# A nanobody against a Burkholderia GYD family protein, swap by swap

Our starting design was a nanobody of 125 residues that sat across a helix and a neighbouring strand of its target, a GYD family protein from Burkholderia sp. RF2-non_BP3.

Here is the target: MPTFVMLTRVSPDAVKTPEKLAELEHHAVHRLQKTCGQIEWLHNFALMGRYDYLDIFTAPDLDTAFRISAGMRTLGHASVEIFPAVEWKVFKALVASLD

And here is the starting nanobody: QVQLVESGGGSVQAGGSLRLSCAASGYISSISTAGWFRQAPGKEREGVAALLTRDGTTYYADSVKGRFTVSLDNAKNTVYLQMNSLKPEDTALYYCAAILSAKFSLRNDNLVDYWGQGTQVTVSA

Folding the sequences together gives this model.
């Protein structure tokens, strides 16, 4: 299954307490489970910088990745950027084949 | 910092029932997802059932839907797996799992933060 990287930025006032963070995480997961089918979460990171979260997951196709984007955007407290991704070794092999 | 202890495994005939228990101790307030994984001989560990601790929402692998029920007793800090209508293919080592995130997958164990030591379930034809 293809790999995706998701960068999330939450609204500045969305997370005011530890309880609110847990609530937002739960709501997001519940929404995605209802709307997006099969998601396999591989890595979840909190970030220091412009983005707040980085998630790495696999999903079966591009339609599923678009559904995840829509599900996150319609929660009303976060924006997301989703990138299709391959491992570095896969990319190097592709580059070598372009000759 | 989180310790998980399973109990309740054993041998039963096909069609039988077992109830697994997983007692948690330590920093249990940090656990967002509790669940059960299993590993049959020669196979990779797979998710069976999970529960979100915040509201009790449950998730099941397709192979166990309608037969297994996961539940949580917050007063005892114990997660249960009620296994009904057991089949020989349910034979496995069953692990309690704790995840500090509400994000998880039943199709891989990549995000599990704490494991129990496992309890054997054997289902004979």
């Amino acid at each position: 299954m293809p790999t995706f990287v998701m960068l999330t930025r939450v609204s500045p006032d969305a997370v005011k307490t530890p309880e609110k963070l847990a609530e937002l995480e739960h709501h997001a997961v519940h929404r995605l489970q209802k709307t997006c089918g099969q998601i396999e979460w591989l890595h979840n990171f909190a970030l220091m910088g412009r983005y707040d979260y980085l998630d790495i997951f696999t999903a079966p196709d591009l339609d599923t990745a678009f559904r995840i984007s829509a599900g996150m955007r319609t929660l009303g407290h976060a924006s997301v950027e989703i990138f299709p991704a391959v491992e570095w070794k896969v990319f190097k092999a592709l580059v070598a084949s372009l000759d | 910092q989180v310790q998980l202890v399973e109990s309740g495994g054993g041998s039963v005939q096909a069609g039988g029932s077992l109830r697994l228990s997983c007692a948690a101790s330590g920093y249990i307030s940090s656990i967002s997802t509790a669940g059960w994984f299993r590993q049959a001989p020669g196979k990779e560990r797979e998710g069976v059932a999970a529960l979100l601790t915040r509201d009790g929402t449950t998730y099941y692998a397709d192979s166990v839907k309608g037969r297994f029920t996961v539940s949580l007793d917050n007063a005892k800090n114990t997660v249960y797996l009620q296994m009904n209508s057991l089949k020989p293919e349910d034979t496995a080592l069953y692990y309690c799992a704790a995840i500090l995130s509400a994000k998880f997958s039943l199709r891989n164990d990549n995000l599990v933060d704490y494991w129990g030591q496992g309890t054997q379930v054997t289902v004979s034809a």

Every structure and every effect on binding here was computed by a predictive model, and none was measured. Residues are numbered straight along each chain, with no antibody scheme.

The nanobody's CDR2 loop lay against the helix, near target H26 and Q33. CDR3 ran from target E25 and V29 on that helix to the strand spanning E40 to N44. Along the way, binder K103 formed a salt bridge with target D55, and binder R107 with target E40. Each mutant was built on, and compared with, the best design so far, which I'll call the reference.

## CDR3 along the target strand

We begin with L111Y, which gave a better predicted binder. The binder's leucine had rested against target W41, L42, H43 and N44. Tyrosine gave up L42, reached target D55, and hydrogen-bonded to that aspartate and to the backbone of H43. A ring with a polar tip plausibly suited this partly polar patch, although the whole pose moved too, rearranging contacts on the helix. This mutant became the reference.

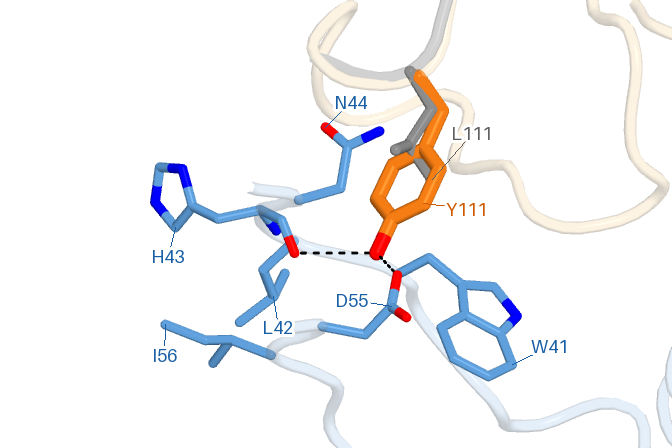
L111Y near target W41 to N44 and D55, with the old binder laid onto the new pose, the old side chain gray, the new one orange and target residues blue. The close-ups each come from a single predicted structure, whose polar contacts are dashed; the discussion ignores those that don't recur across predictions.

At the same position, Y111Q ranked worse. Glutamine made a hydrogen bond to the backbone of target L42 but kept none of the tyrosine's contacts, and the nanobody shifted. Polarity without the ring was apparently not enough, so Y111 stayed.

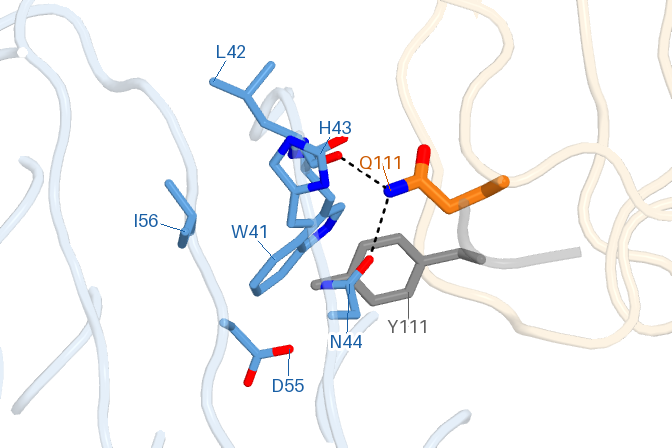
Y111Q beside target W41 to N44, D55 and I56.

Next came Y59F+N110Y, expected to be a stronger binder. In CDR2, Y59 had only grazed target Q33 and K34, whereas phenylalanine settled against Q33. In CDR3, N110 had hydrogen-bonded to target H43 and the L42 backbone. Tyrosine lay against those residues and bonded to the side chain and backbone of target N44. The backbone of binder F104 and L106 also picked up bonds to target W41 and E40, respectively. This comparison alone could not divide the credit between the swaps, and both entered the reference.

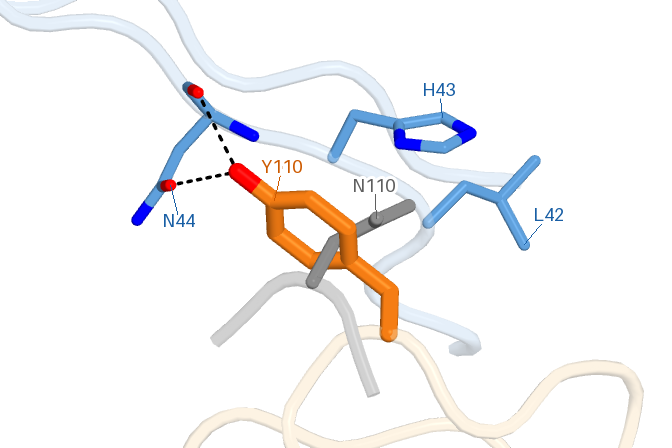
N110Y with target L42, H43 and N44.

S105H ranked far worse. The binder's serine had nestled against target E40 and hydrogen-bonded to it. With histidine, the nanobody could not be placed reliably, so there were no new contacts to read. My inference is that a ring was too bulky where the loop ran so close to the strand.

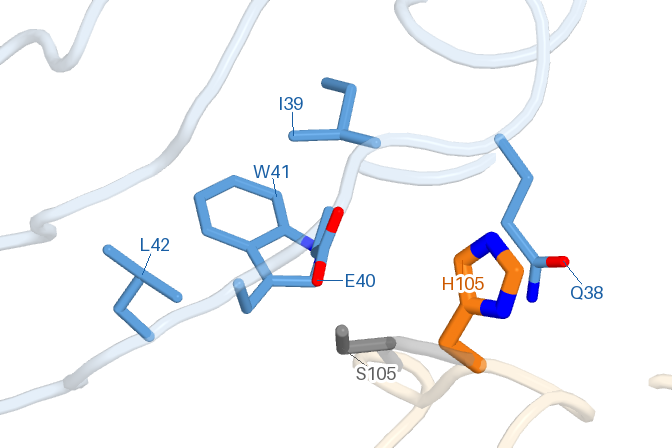
S105H beside target Q38 to L42.

One residue earlier, F104L made a poorer predicted binder. Phenylalanine and leucine formed the same main-chain hydrogen bond with target W41, so the direct contact did not explain the drop. Small losses appeared elsewhere, including binder S105's packing against target E40. Perhaps the phenylalanine helped hold the loop's shape, and it was retained.

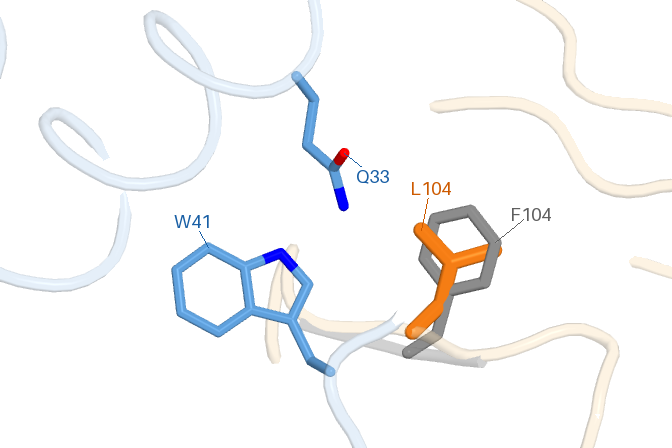
F104L with target Q33 and W41.

Then Y110N put back the original asparagine, and the mutant was expected to be a much weaker binder. Asparagine bonded to the backbone of target L42, but the ring's packing on L42 and H43 was gone, as were the bonds to N44. Nearby, binder L106 and N108 lost their hydrogen bonds to the strand. Because F59 was still present, this mutant isolated Y110 as a major contributor to the reference.

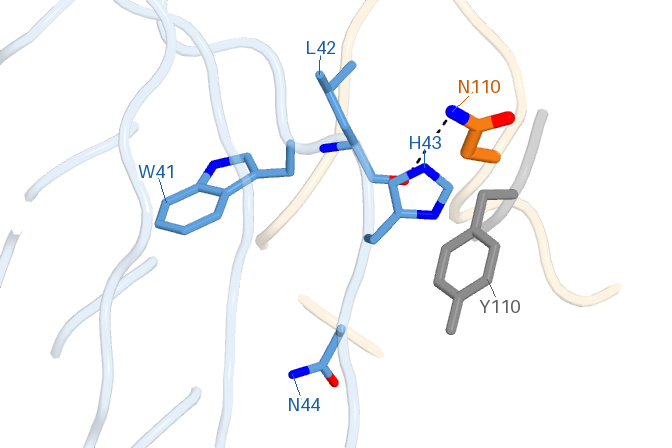
Y110N alongside target W41 to N44.

Y111F, which removed only a hydroxyl, ranked far worse. In this reference, binder Y111 lay against target W41 and N44 and hydrogen-bonded to N44. Phenylalanine touched W41 and L42 instead. The nanobody moved, and its own D55 lost a salt bridge to target K34. Taken with leucine and glutamine, this suggested that the site favored a ring and a polar tip together.

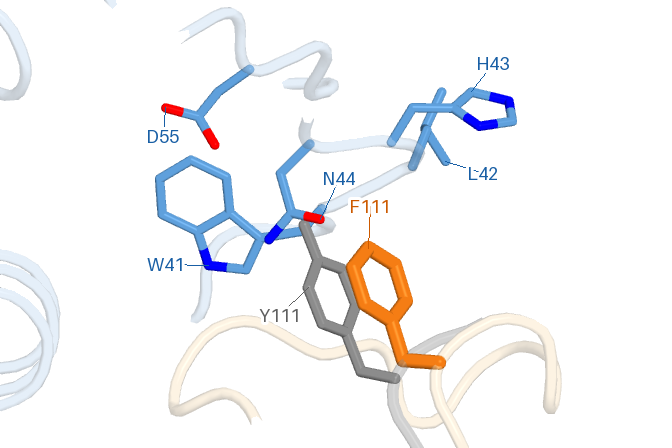
Y111F near target W41 to N44 and D55.

Back at the binder's serine, S105K produced a far poorer predicted binder. You might have expected lysine to pair with target E40, the serine's partner, but no dependable binding arrangement emerged. As with histidine, lack of room was a reasonable guess, and an opposite charge evidently did not compensate.

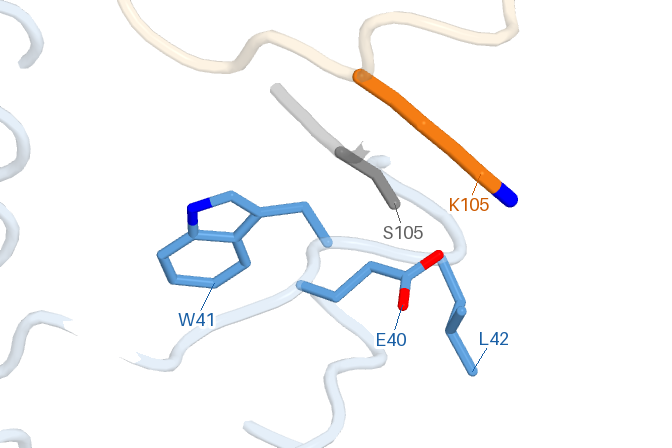
S105K with target E40, W41 and L42.

L106F left the ranking about where it was. This binder position held target E40 through its backbone, which either side chain allowed. Binder K103 lost its packing on target E25, and binder Y111 its hydrogen bond to target N44, at no clear cost. That bond alone was therefore unlikely to explain the value of Y111's hydroxyl. The reference kept its leucine.

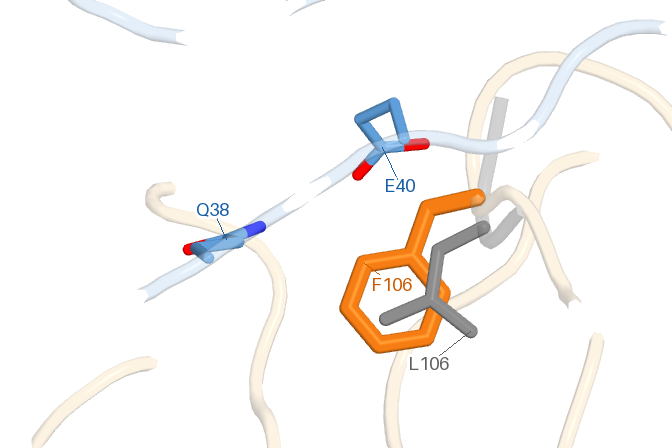
L106F beside target Q38 and E40.

## Across CDR2 and CDR3

The pair R54K+Y110F was expected to hurt badly. Lysine leaned on target H30 just as arginine had. Phenylalanine at 110 kept target H43 but lost L42 and the hydrogen bonds to N44, while binder D55 stopped packing against target K34. The contacts pointed toward the missing hydroxyl, although neither swap was tested alone and the blame remained uncertain.

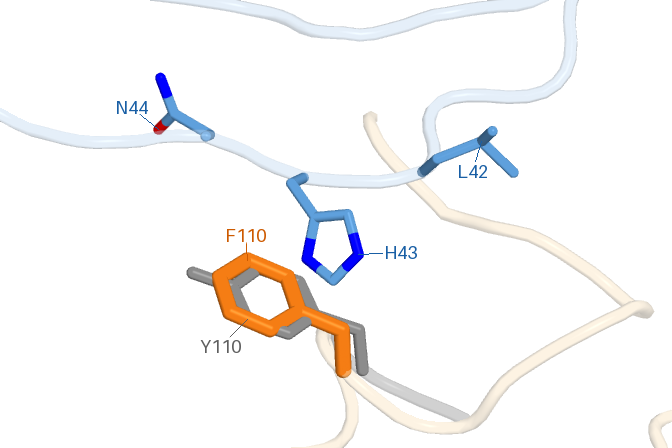
Y110F with target L42, H43 and N44.

F104L+Y111F ranked far below the reference. Where binder F104 had bonded to the backbone of target W41, and Y111 had engaged W41 and N44, the prediction no longer settled on a trustworthy complex. Each swap had been unfavorable alone, and combining them brought no rescue.

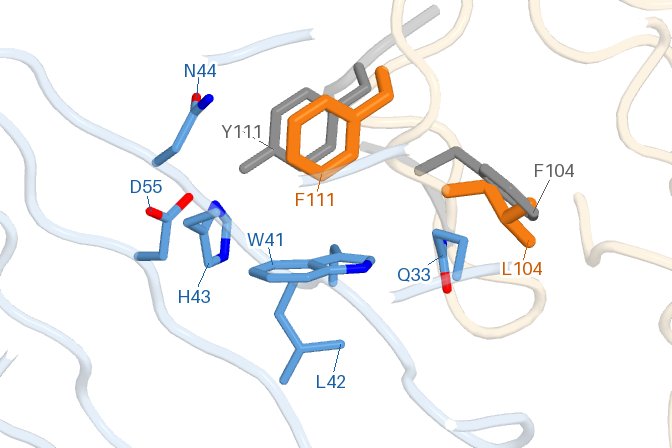
F104L+Y111F among target Q33, W41 to N44 and D55.

With F59L+S105D we got a much poorer predicted binder. In the reference, F59 rested on target Q33 and S105 bonded to target E40, but the mutant's placement was too uncertain to assign contacts. Aspartate next to a glutamate could bring charge repulsion, and like histidine and lysine it is larger than serine. Still, losing the ring at 59 may have contributed. Neither swap was kept.

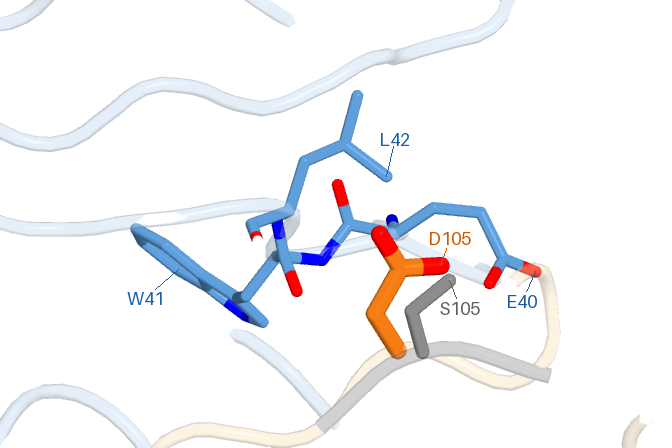
S105D near target E40, W41 and L42, with the mutant laid onto the earlier design's pose.

## CDR3 facing the target helix

K103R preserved the positive charge and ranked far worse. The binder's lysine lay against target E25, V29 and W41, with salt bridges to target E25 and D55. Arginine kept those bridges and also pressed against target N44. Meanwhile, binder Y110 lost its hydrogen bonds to N44, and binder N108 its bond to the target's L42 backbone. The broader head of arginine may have crowded a site that Y110 was using, which is why a conservative swap deserves a look at its neighbours.

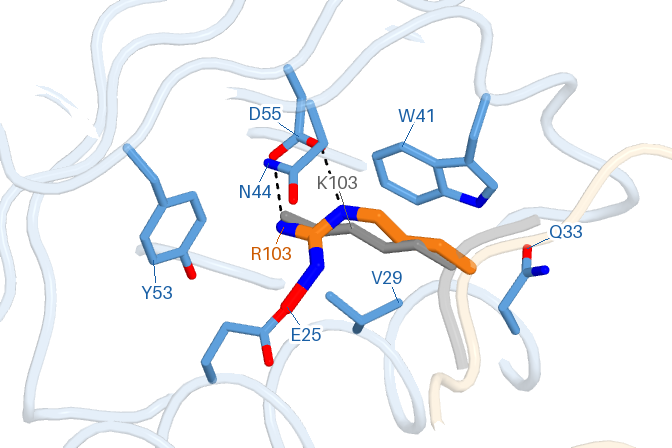
K103R among target E25, V29, W41, N44 and D55.

Next door, A102Y was expected to help. The binder's alanine had touched target V29 and H30, with a backbone hydrogen bond to Q33. Tyrosine kept all of that and extended to target H26. Elsewhere, binder F59 gained contact with target G37, while binder K103 lost its packing on target E25. The ring probably covered helix surface that a methyl group could not reach. This mutant took over as the reference.

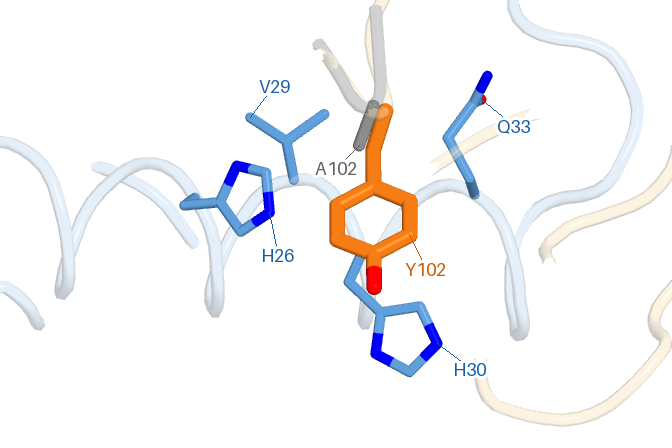
A102Y against target H26, V29, H30 and Q33.

## CDR1 and CDR2 around the helix

In the binder's CDR1, T33V made no appreciable difference to predicted binding. Neither threonine nor the similarly shaped valine held a lasting contact with the target. Binder F104 gained a contact with target Q33, without evident benefit, and the threonine stayed.

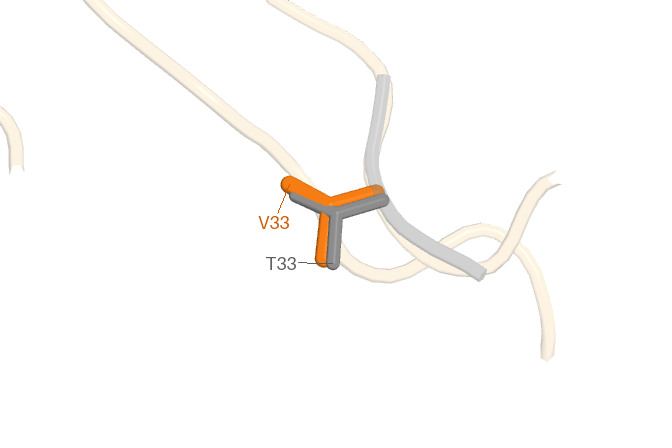
T33V, with no target residue close enough to be drawn.

Its neighbour's swap, S32G, gave a poorer predicted binder. Serine had hydrogen-bonded to target H26, and glycine, having no side chain, made no stable contact. Binder F59 also lost target G37, and binder Y111 its bond to target N44. The missing hydroxyl was the simplest explanation, though a floppier loop could have played a part. We kept S32.

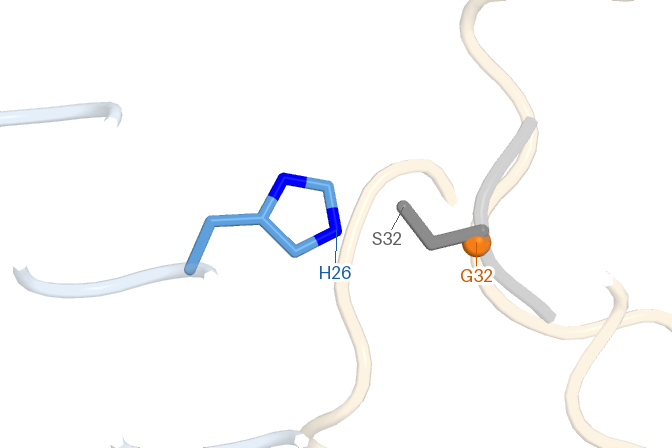
S32G beside target H26.

In CDR2, T57Y ranked about level with the reference. Threonine had only brushed target K34, whereas tyrosine lay properly against it, but binder F59 lost its contact with target G37. The gain and loss may have cancelled, and the swap was not carried forward.

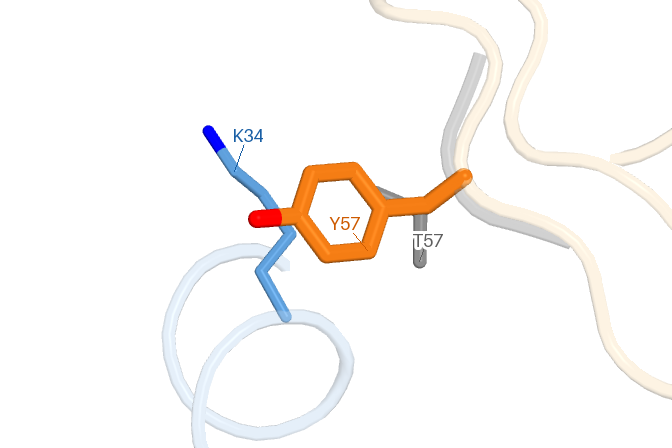
T57Y beside target K34.

## The interface as a whole

The best design overall carried Y59F+A102Y+N110Y+L111Y. It ranked far better than the starting nanobody, and its interface was predicted with confidence.

Here is its sequence: QVQLVESGGGSVQAGGSLRLSCAASGYISSISTAGWFRQAPGKEREGVAALLTRDGTTFYADSVKGRFTVSLDNAKNTVYLQMNSLKPEDTALYYCAAILSYKFSLRNDYYVDYWGQGTQVTVSA

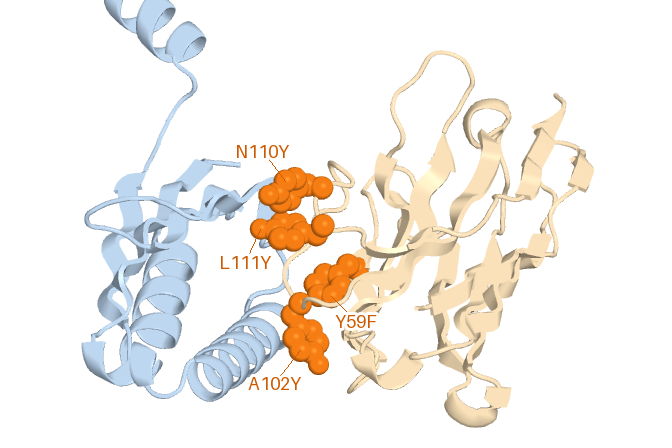
The whole final complex, with the target pale blue, the binder pale orange and the side chains that differ from the start as orange spheres.

So what did this target want? Along its strand from W41 to N44, the predictions favored tyrosines at binder positions 110 and 111, offering a ring for packing and a hydroxyl for hydrogen bonding. They favored lysine at binder 103, bridging target E25 and D55, and a small serine at 105 against target E40. Binder 104 and 106 held the strand through their backbones, with phenylalanine preferred to leucine at 104 and either accepted at 106.

On the helix, the predictions favored a large aromatic side chain, tyrosine, at binder 102, spread over target H26, V29 and H30, and a serine at binder 32 to bond with H26. Binder R54, D55 and F59 added contacts from target H30 to G37, although their separate contributions were not established.

What the predictions argued against was enlarging binder 105, exchanging K103 for arginine, reducing S32 to glycine, or giving up the tyrosine at 110 or 111. Extra aromatic bulk at 57 or 106 bought nothing, and at 111 even the loss of the hydroxyl was expected to weaken binding greatly.